User: The target is a MerR family transcriptional regulator.

Target sequence: MQIGELSRACGLSCEALRFYERKGLIQARRGENGYRHYAPGTEQLVRYIRAAQQLGFTLAEIGHELPLLWQAPDASQAVRQVLARKLQDLDARIQAMKALREELSRQLGLACPLGSMY

Starting binder: SEKVERVREKVREAFQSVKEEVKSGKFSFIELGLFFIMQYDRFKYEGEVDADEVIEIVFEEFQKFKKELEQ

Computed backbone of the complex, before any changes:
């Protein structure tokens, strides 16, 4: 399929798809006329890459760090380890955000945001 | 080719290794998506088969795997 077809199928701009290609996450082959062609499986790959990004995985994690974990003797355990580390990172960020919120609330003198003026 | 068939067999084996966990619901749709990406990245970086062929192999074996789960 051409990039326009892939763009419509995935709901991503052609620019976003070219960015994925520049990052090595997807591969195109040039046809006889110089047009980019993507294998049909590329649509499924893009959908999964987007899902991983929505969970907070960076493109570097998706394209470079995941292959380093491939050496695990149990593929299911390898995937769980990746998710467990992402969860720990998210938990740490949530705690930091909570601390910042509490400090800001104290500085503003807010007792209850819903019931307080200002 | 022999390299293509070797990669295909390894991809098939990888999906089979998680089959019972997928059937039991212990392997989520998110985990399956990460697993799909890992198979593509693994064989792309090995370089024995071109990346555009690797994604076709992974996708074809994934489709067969999904069909087996529905039976």
């Amino acid at each position: 399929m051409q990039i326009g077809e892939l763009s419509r199928a995935c709901g991503l701009s052609c620019e976003a798809l070219r960015f994925y290609e520049r990052k090595g996450l997807i591969q195109a082959r040039r046809g006889e006329n110089g047009y980019r062609h993507y294998a049909p499986g590329t649509e499924q790959l893009v959908r999964y890459i987007r899902a991983a990004q929505q969970l907070g995985f960076t493109l570097a994690e998706i394209g470079h760090e995941l292959p380093l974990l491939w050496q695990a003797p149990d593929a299911s355990q390898a995937v769980r380890q990746v998710l467990a580390r992402k969860l720990q990172d998210l938990d740490a960020r949530i705690q930091a955000m909570k601390a910042l919120r509490e400090e800001l609330s104290r500085q503003l003198g807010l007792a209850c945001p819903l019931g307080s003026m200002y | 080719s022999e390299k293509v068939e070797r990669v295909r067999e390894k991809v098939r084996e990888a999906f089979q290794s998680v089959k019972e966990e997928v059937k039991s619901g212990k392997f989520s749709f998110i985990e399956l998506g990460l697993f799909f990406i890992m198979q593509y990245d693994r064989f792309k970086y090995e370089g024995e088969v071109d990346a555009d062929e690797v994604i076709e192999i992974v996708f074809e074996e994934f489709q067969k795997f999904k069909k087996e789960l529905e039976q």

All structures and binding changes here are computed predictions, not laboratory measurements.

The first step makes the binder substitutions F27Y, I30W and R42M. The original residues touch target S76, L55 and W70, respectively. What happens?

Reply: Predicted affinity is far lower, so the starting design remains the running best. The variant cannot be placed reliably on the target, and no single substitution can be blamed.

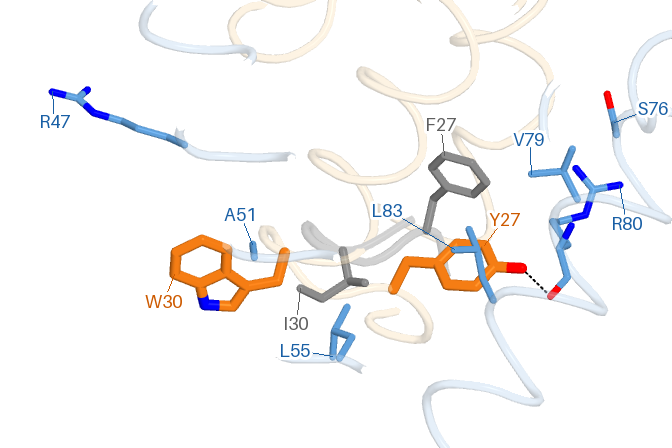
Binder I30W and F27Y near target L55, S76 and L83, with old side chains gray, new ones orange and target residues blue. Throughout, dashed lines are the polar contacts of just the one model drawn; the text follows the consensus of the predictions, so the two can differ.

User: What about K26T, R42S and I55L? K26 grazes target R80, R42 rests on target W70, and I55 meets target G41 and L45.

Reply: The calculation strongly disfavors this set. No dependable binding geometry emerges, leaving the cause unclear.

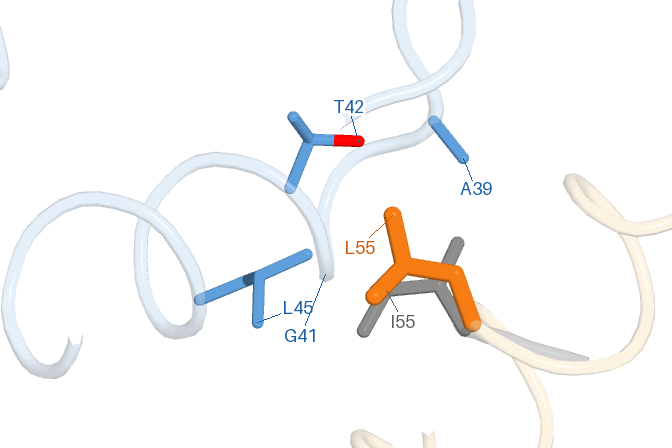
I55L overlaid on the running best's pose, beside target G41 and L45.

User: How do F27L, F36Y and F59E fare? F27 contacts target S76, F36 lies against target Q44, L45 and Y48, and F59 covers target G41 and Q44.

Reply: They are predicted to diminish binding sharply. The placement is uncertain, but changing three phenylalanines, two to more polar residues, may disrupt nonpolar packing.

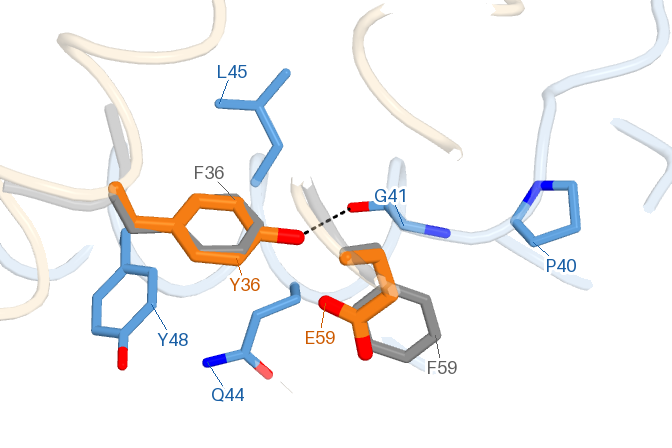
F36Y and F59E with target G41, Q44, L45 and Y48.

User: And R42L alone, replacing the arginine against target W70?

Reply: Predicted affinity is lower, with no trustworthy model of the complex. Arginine's long chain and flat, charged tip can lie along a tryptophan ring, which leucine may imitate poorly.

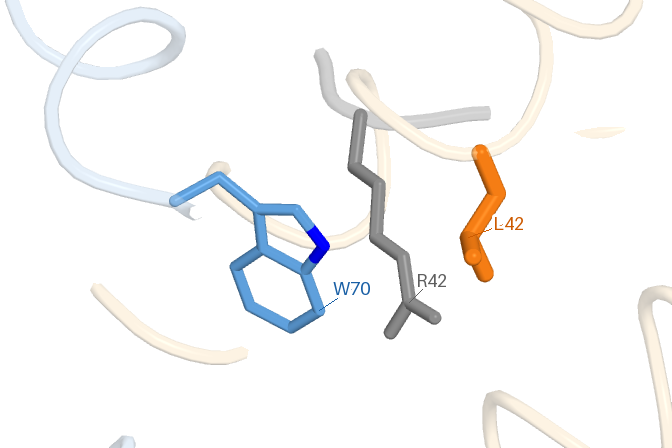
R42L superimposed on the running best's pose, next to target W70.

User: What does F59G do to the design? The ring it replaces sits on target G41 and Q44.

Reply: It is heavily disfavored by the calculation, and the binder finds no clear position. In this otherwise unchanged sequence, glycine probably costs packing and may loosen the binder's third helix.

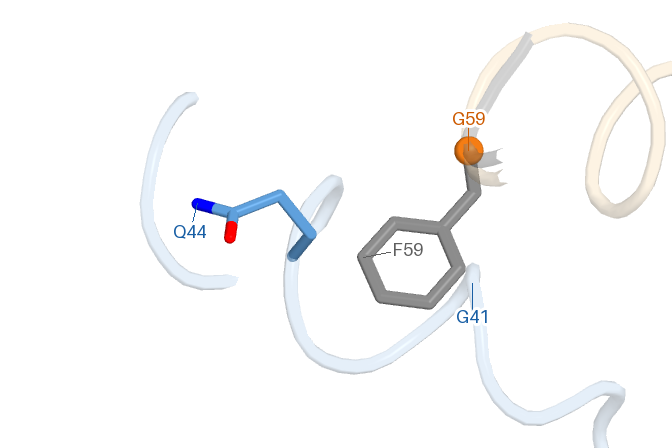
F59G laid onto the running best's pose, with target G41 and Q44.

User: Suppose F59G comes with D41F and K44A. D41 touches target P67, and K44 hydrogen-bonds to the backbone of target G24.

Reply: Predicted affinity is about the same, so the running best stays. The binder shifts, none of the new residues holds a steady contact, and binder F27, I30 and I37 lose target S76, L55 and I62, respectively. The added substitutions apparently offset F59G, though the contacts do not show how.

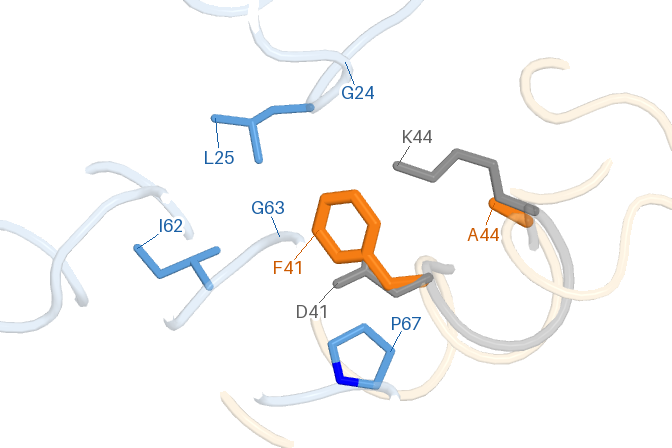
D41F and K44A near target G24, L25 and P67.

User: Next come E21W, F27T and I37W. E21 hydrogen-bonds to target S76, F27 touches that serine, and I37 nestles against target Y48, I49 and I62.

Reply: This step is predicted to diminish binding. The bound arrangement is unresolved, so crowding by tryptophan at binder position 37 is only a guess.

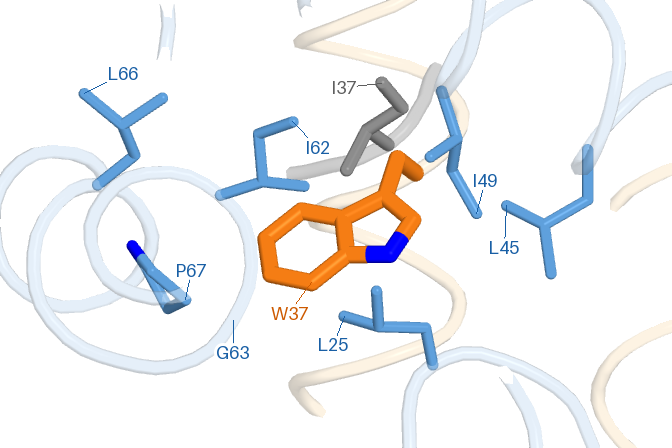
I37W among target L45, I49, I62 and L66.

User: What of K26E, G33A and E56K? K26 and G33 just brush target R80 and Y48, respectively. E56 touches target A39 and P40 and hydrogen-bonds to the target's G41 backbone.

Reply: Predicted affinity is much lower, and no reliable contacts can be read. Either charge reversal, or the added methyl group at binder position 33, could be responsible.

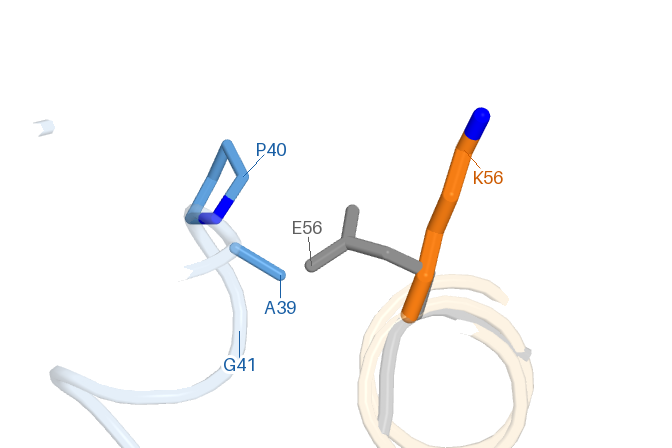
E56K overlaid on the running best's pose, by target A39, P40 and G41.

User: Consider E31W, I37L and M38Q. E31 forms a salt bridge with target R80 and touches target V79 and L83. I37 meets target Y48, I49 and I62, and M38 meets target L66, W70 and V79.

Reply: The calculation disfavors them by a wide margin and yields no convincing complex. Removing a salt bridge while putting a polar amide into a hydrophobic patch is a plausible cause.

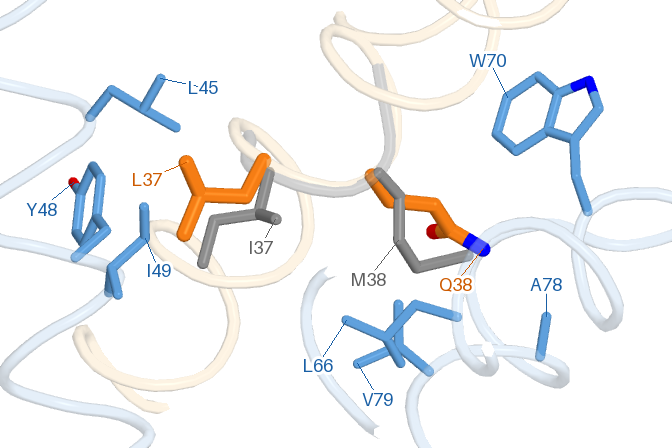
I37L and M38Q on the running best's pose, with target Y48, I49, L66 and W70.

User: How about F62L, where the phenylalanine leans on target Q44 and Y48?

Reply: It is predicted to diminish binding greatly. The binder's position becomes uncertain, perhaps because leucine lacks the broad aromatic face that suits target Y48.

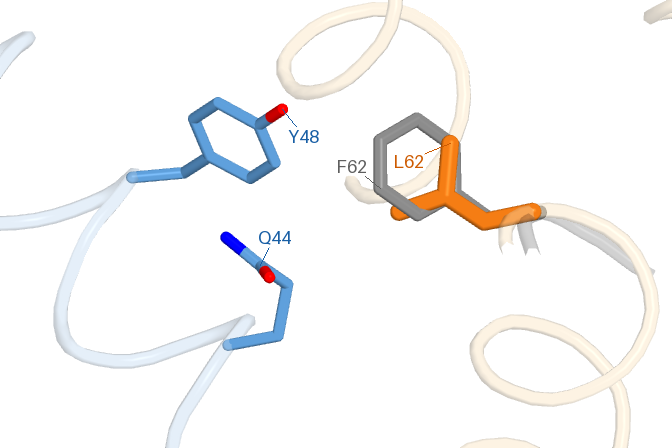
F62L superimposed on the running best's pose, beside target Q44 and Y48.

User: And E21W, F59S and F62Y? E21 hydrogen-bonds to target S76, while the two rings together cover target G41, Q44 and Y48.

Reply: Predicted affinity falls steeply, with no well-defined binding mode. Losing the ring at binder position 59 may contribute, but the three effects cannot be separated.

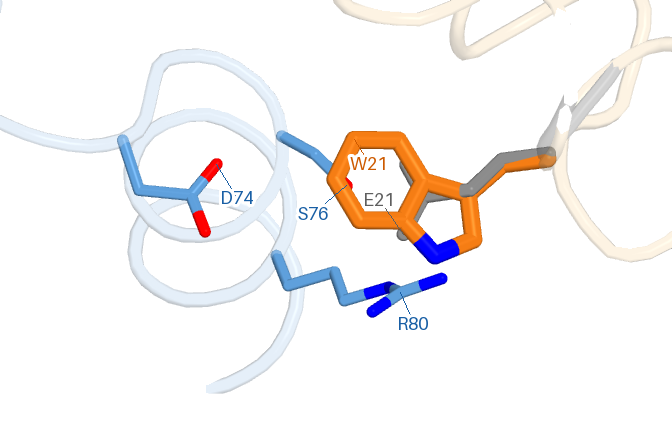
E21W laid onto the running best's pose, near target D74, S76 and R80.

User: What if F59, on target G41 and Q44, gets a larger ring through F59W?

Reply: Predicted binding is essentially unchanged, and the substitution is not kept. W59 retains both contacts and adds target P40, while binder E56 loses its hydrogen bond to target G41. This surface seems to accept either aromatic residue.

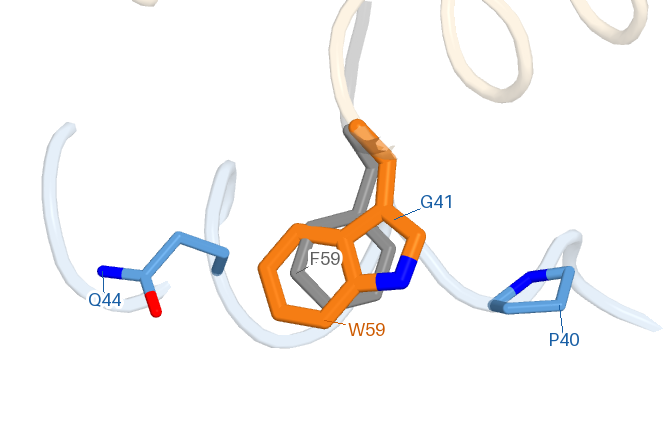
F59W against target P40, G41 and Q44.

User: Take F36V, E56K and F59M. F36 touches target Q44, L45 and Y48, E56 touches target A39 through G41, and F59 touches target G41 and Q44.

Reply: This combination is strongly disfavored by the calculation. Without a credible bound structure, the loss of two aromatic rings and the charge reversal all remain suspects.

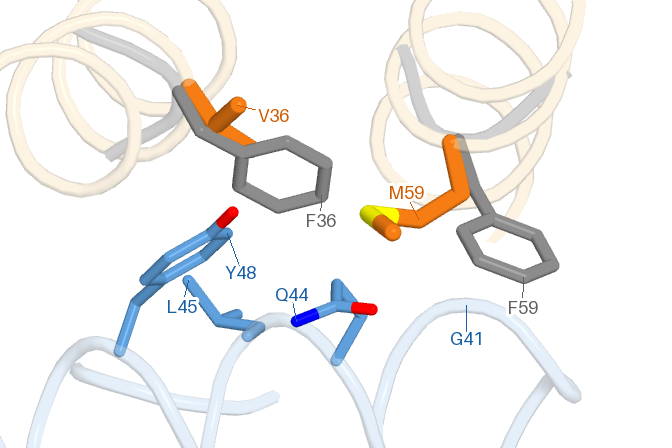
F59M and F36V overlaid on the running best's pose, with target G41, Q44, L45 and Y48.

User: What follows from F29A? F29 rests against target Y48.

Reply: It is predicted to boost binding greatly, and this variant becomes the running best. A29 has no lasting target contact, binder F59 gains target P40, and binder E56 loses its hydrogen bond to target G41. These small changes do not explain the gain, though the ring may have hindered seating around target Y48.

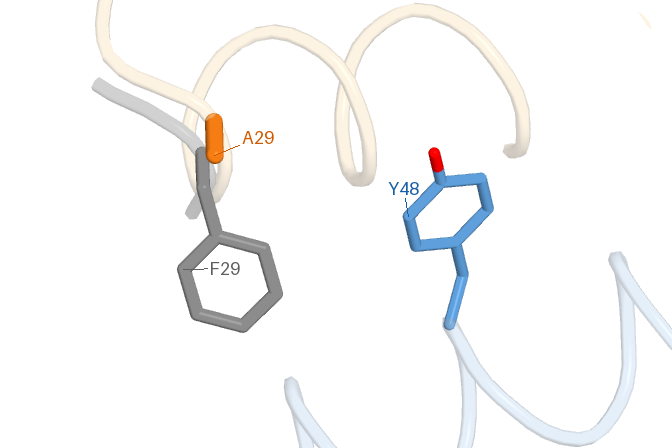
F29A beside target Y48.

User: With F29A carried forward, what does G33S do? G33 only skims target Y48.

Reply: Predicted affinity is far lower, so glycine stays. S33 presses on target Y48, and binder M38 loses target L66. Even a small side chain here may keep the binder's second helix from settling closely.

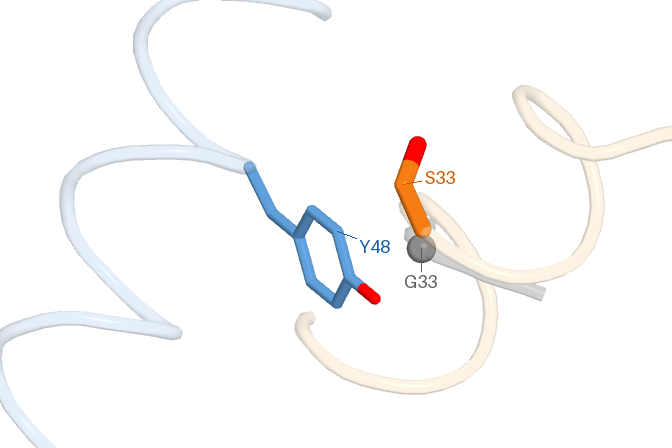
G33S next to target Y48.

User: Now D41F, D52E and F62Y. D41 touches target P67, D52 forms a salt bridge with target R29, and F62 meets target Q44 and Y48.

Reply: The calculation strongly favors this step, and all three join F29A in the running best. F41 contacts target L25, I62, G63 and P67. E52 touches target R29 without the salt bridge, and Y62 keeps the ring's contacts while adding a hydrogen bond to target Y48.

Elsewhere, binder F35 gains target S76, binder M38 gains target P67, and binder Y45 hydrogen-bonds to the target's G63 backbone, while binder I30 loses target L55. Filling a hydrophobic patch and adding hydrogen bonds probably help, but no substitution is isolated. D41F and F62Y each appear in earlier combinations that bring no gain, so context seems to matter.

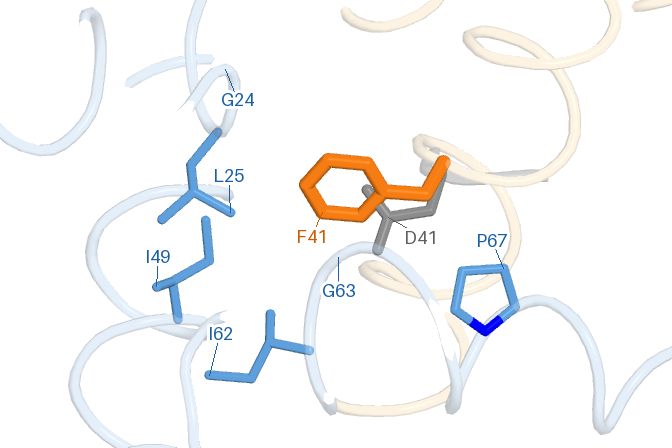
D41F among target L25, I62, G63 and P67.

User: From there, what about G33W, I55Y and Y62Q? G33 grazes target Y48, I55 touches target G41 and L45, and Y62 contacts target Q44 and hydrogen-bonds to target Y48.

Reply: They are predicted to diminish binding severely and are dropped. The binder shifts, with W33 on target V79, Y55 on target L45, and Q62 keeping only the hydrogen bond. Binder A14, E21 and K26 lose links to target W70, S76 and R80, respectively. Bulk at binder position 33 may force the move, consistent with G33S.

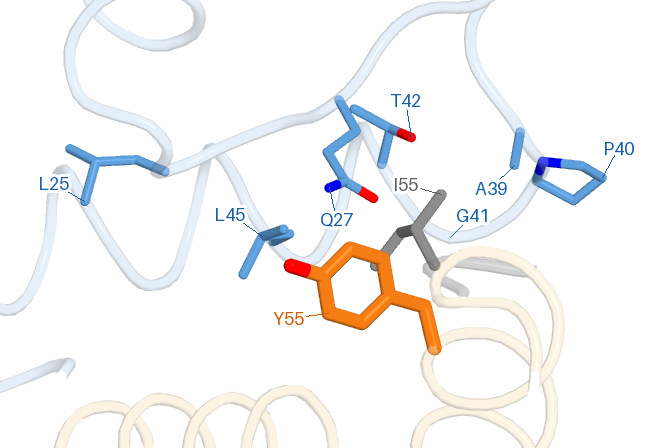
I55Y with target Q27, G41 and L45.

User: How does E21I compare? In the running best, E21 hydrogen-bonds to target S76 and forms a salt bridge with target R80.

Reply: Predicted affinity holds about level, so E21 stays. I21 scarcely reaches target S76, binder I30 regains target L55, and binder F35 loses target V79. The glutamate's polar contacts appear dispensable, perhaps because water competes for them.

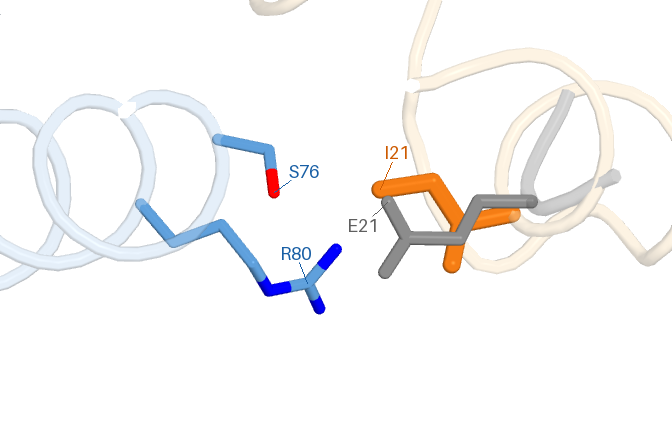
E21I near target S76 and R80.

User: And E31D? E31 pairs with target R80 and lies against target V79 and L83.

Reply: This substitution is disfavored by the calculation and is not kept. D31 retains the salt bridge and target V79 but loses target L83. Binder F35 loses target S76, and binder E21 comes near the like-charged target D74. Glutamate's extra length likely matters, since the same charge does not suffice.

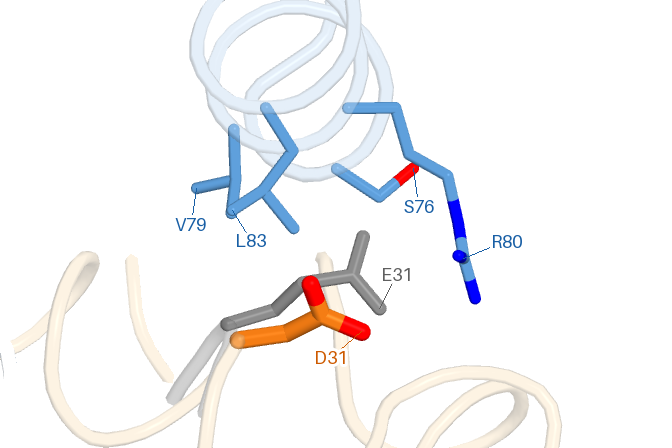
E31D with target V79, R80 and L83.

User: Which design is best overall, and what does this target want from a binder?

Reply: The best design carries F29A, D41F, D52E and F62Y. Its predicted affinity is far higher than the starting design's, and its interface is modelled with confidence.

Final binder: SEKVERVREKVREAFQSVKEEVKSGKFSAIELGLFFIMQYFRFKYEGEVDAEEVIEIVFEEYQKFKKELEQ

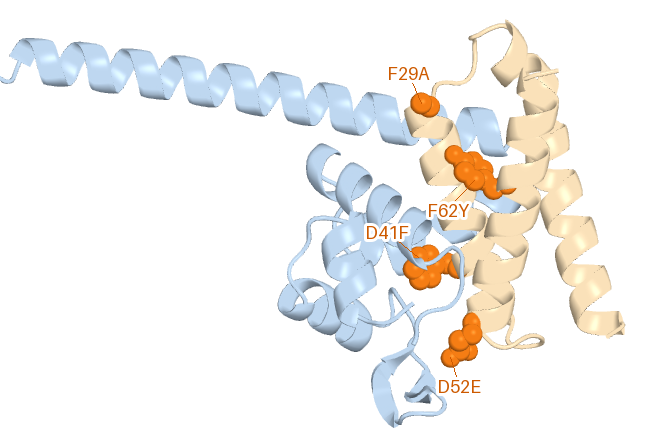
The whole final complex, with the target pale blue, the binder pale orange and side chains that differ from the start as orange spheres.

The predictions favor a hydrophobic face on the binder's second helix, where L34, F35, F36, I37, M38 and F41 cover target residues including L45, Y48, I49, P67, W70 and V79. Near target Y48, they favor small residues: alanine at binder position 29 and glycine at 33. On the binder's third helix, they favor aromatic rings, with phenylalanine or tryptophan at 59 and tyrosine at 62, although support for Y62, F41 and E52 comes only as a group.

Long charged side chains suit two binder sites, E31 by target R80 and L83 and R42 against target W70, while binder position 21 also tolerates isoleucine. The calculations argue against enlarging binder G33, shortening E31, putting leucine at 42 or 62, or stripping the ring from 59 on its own.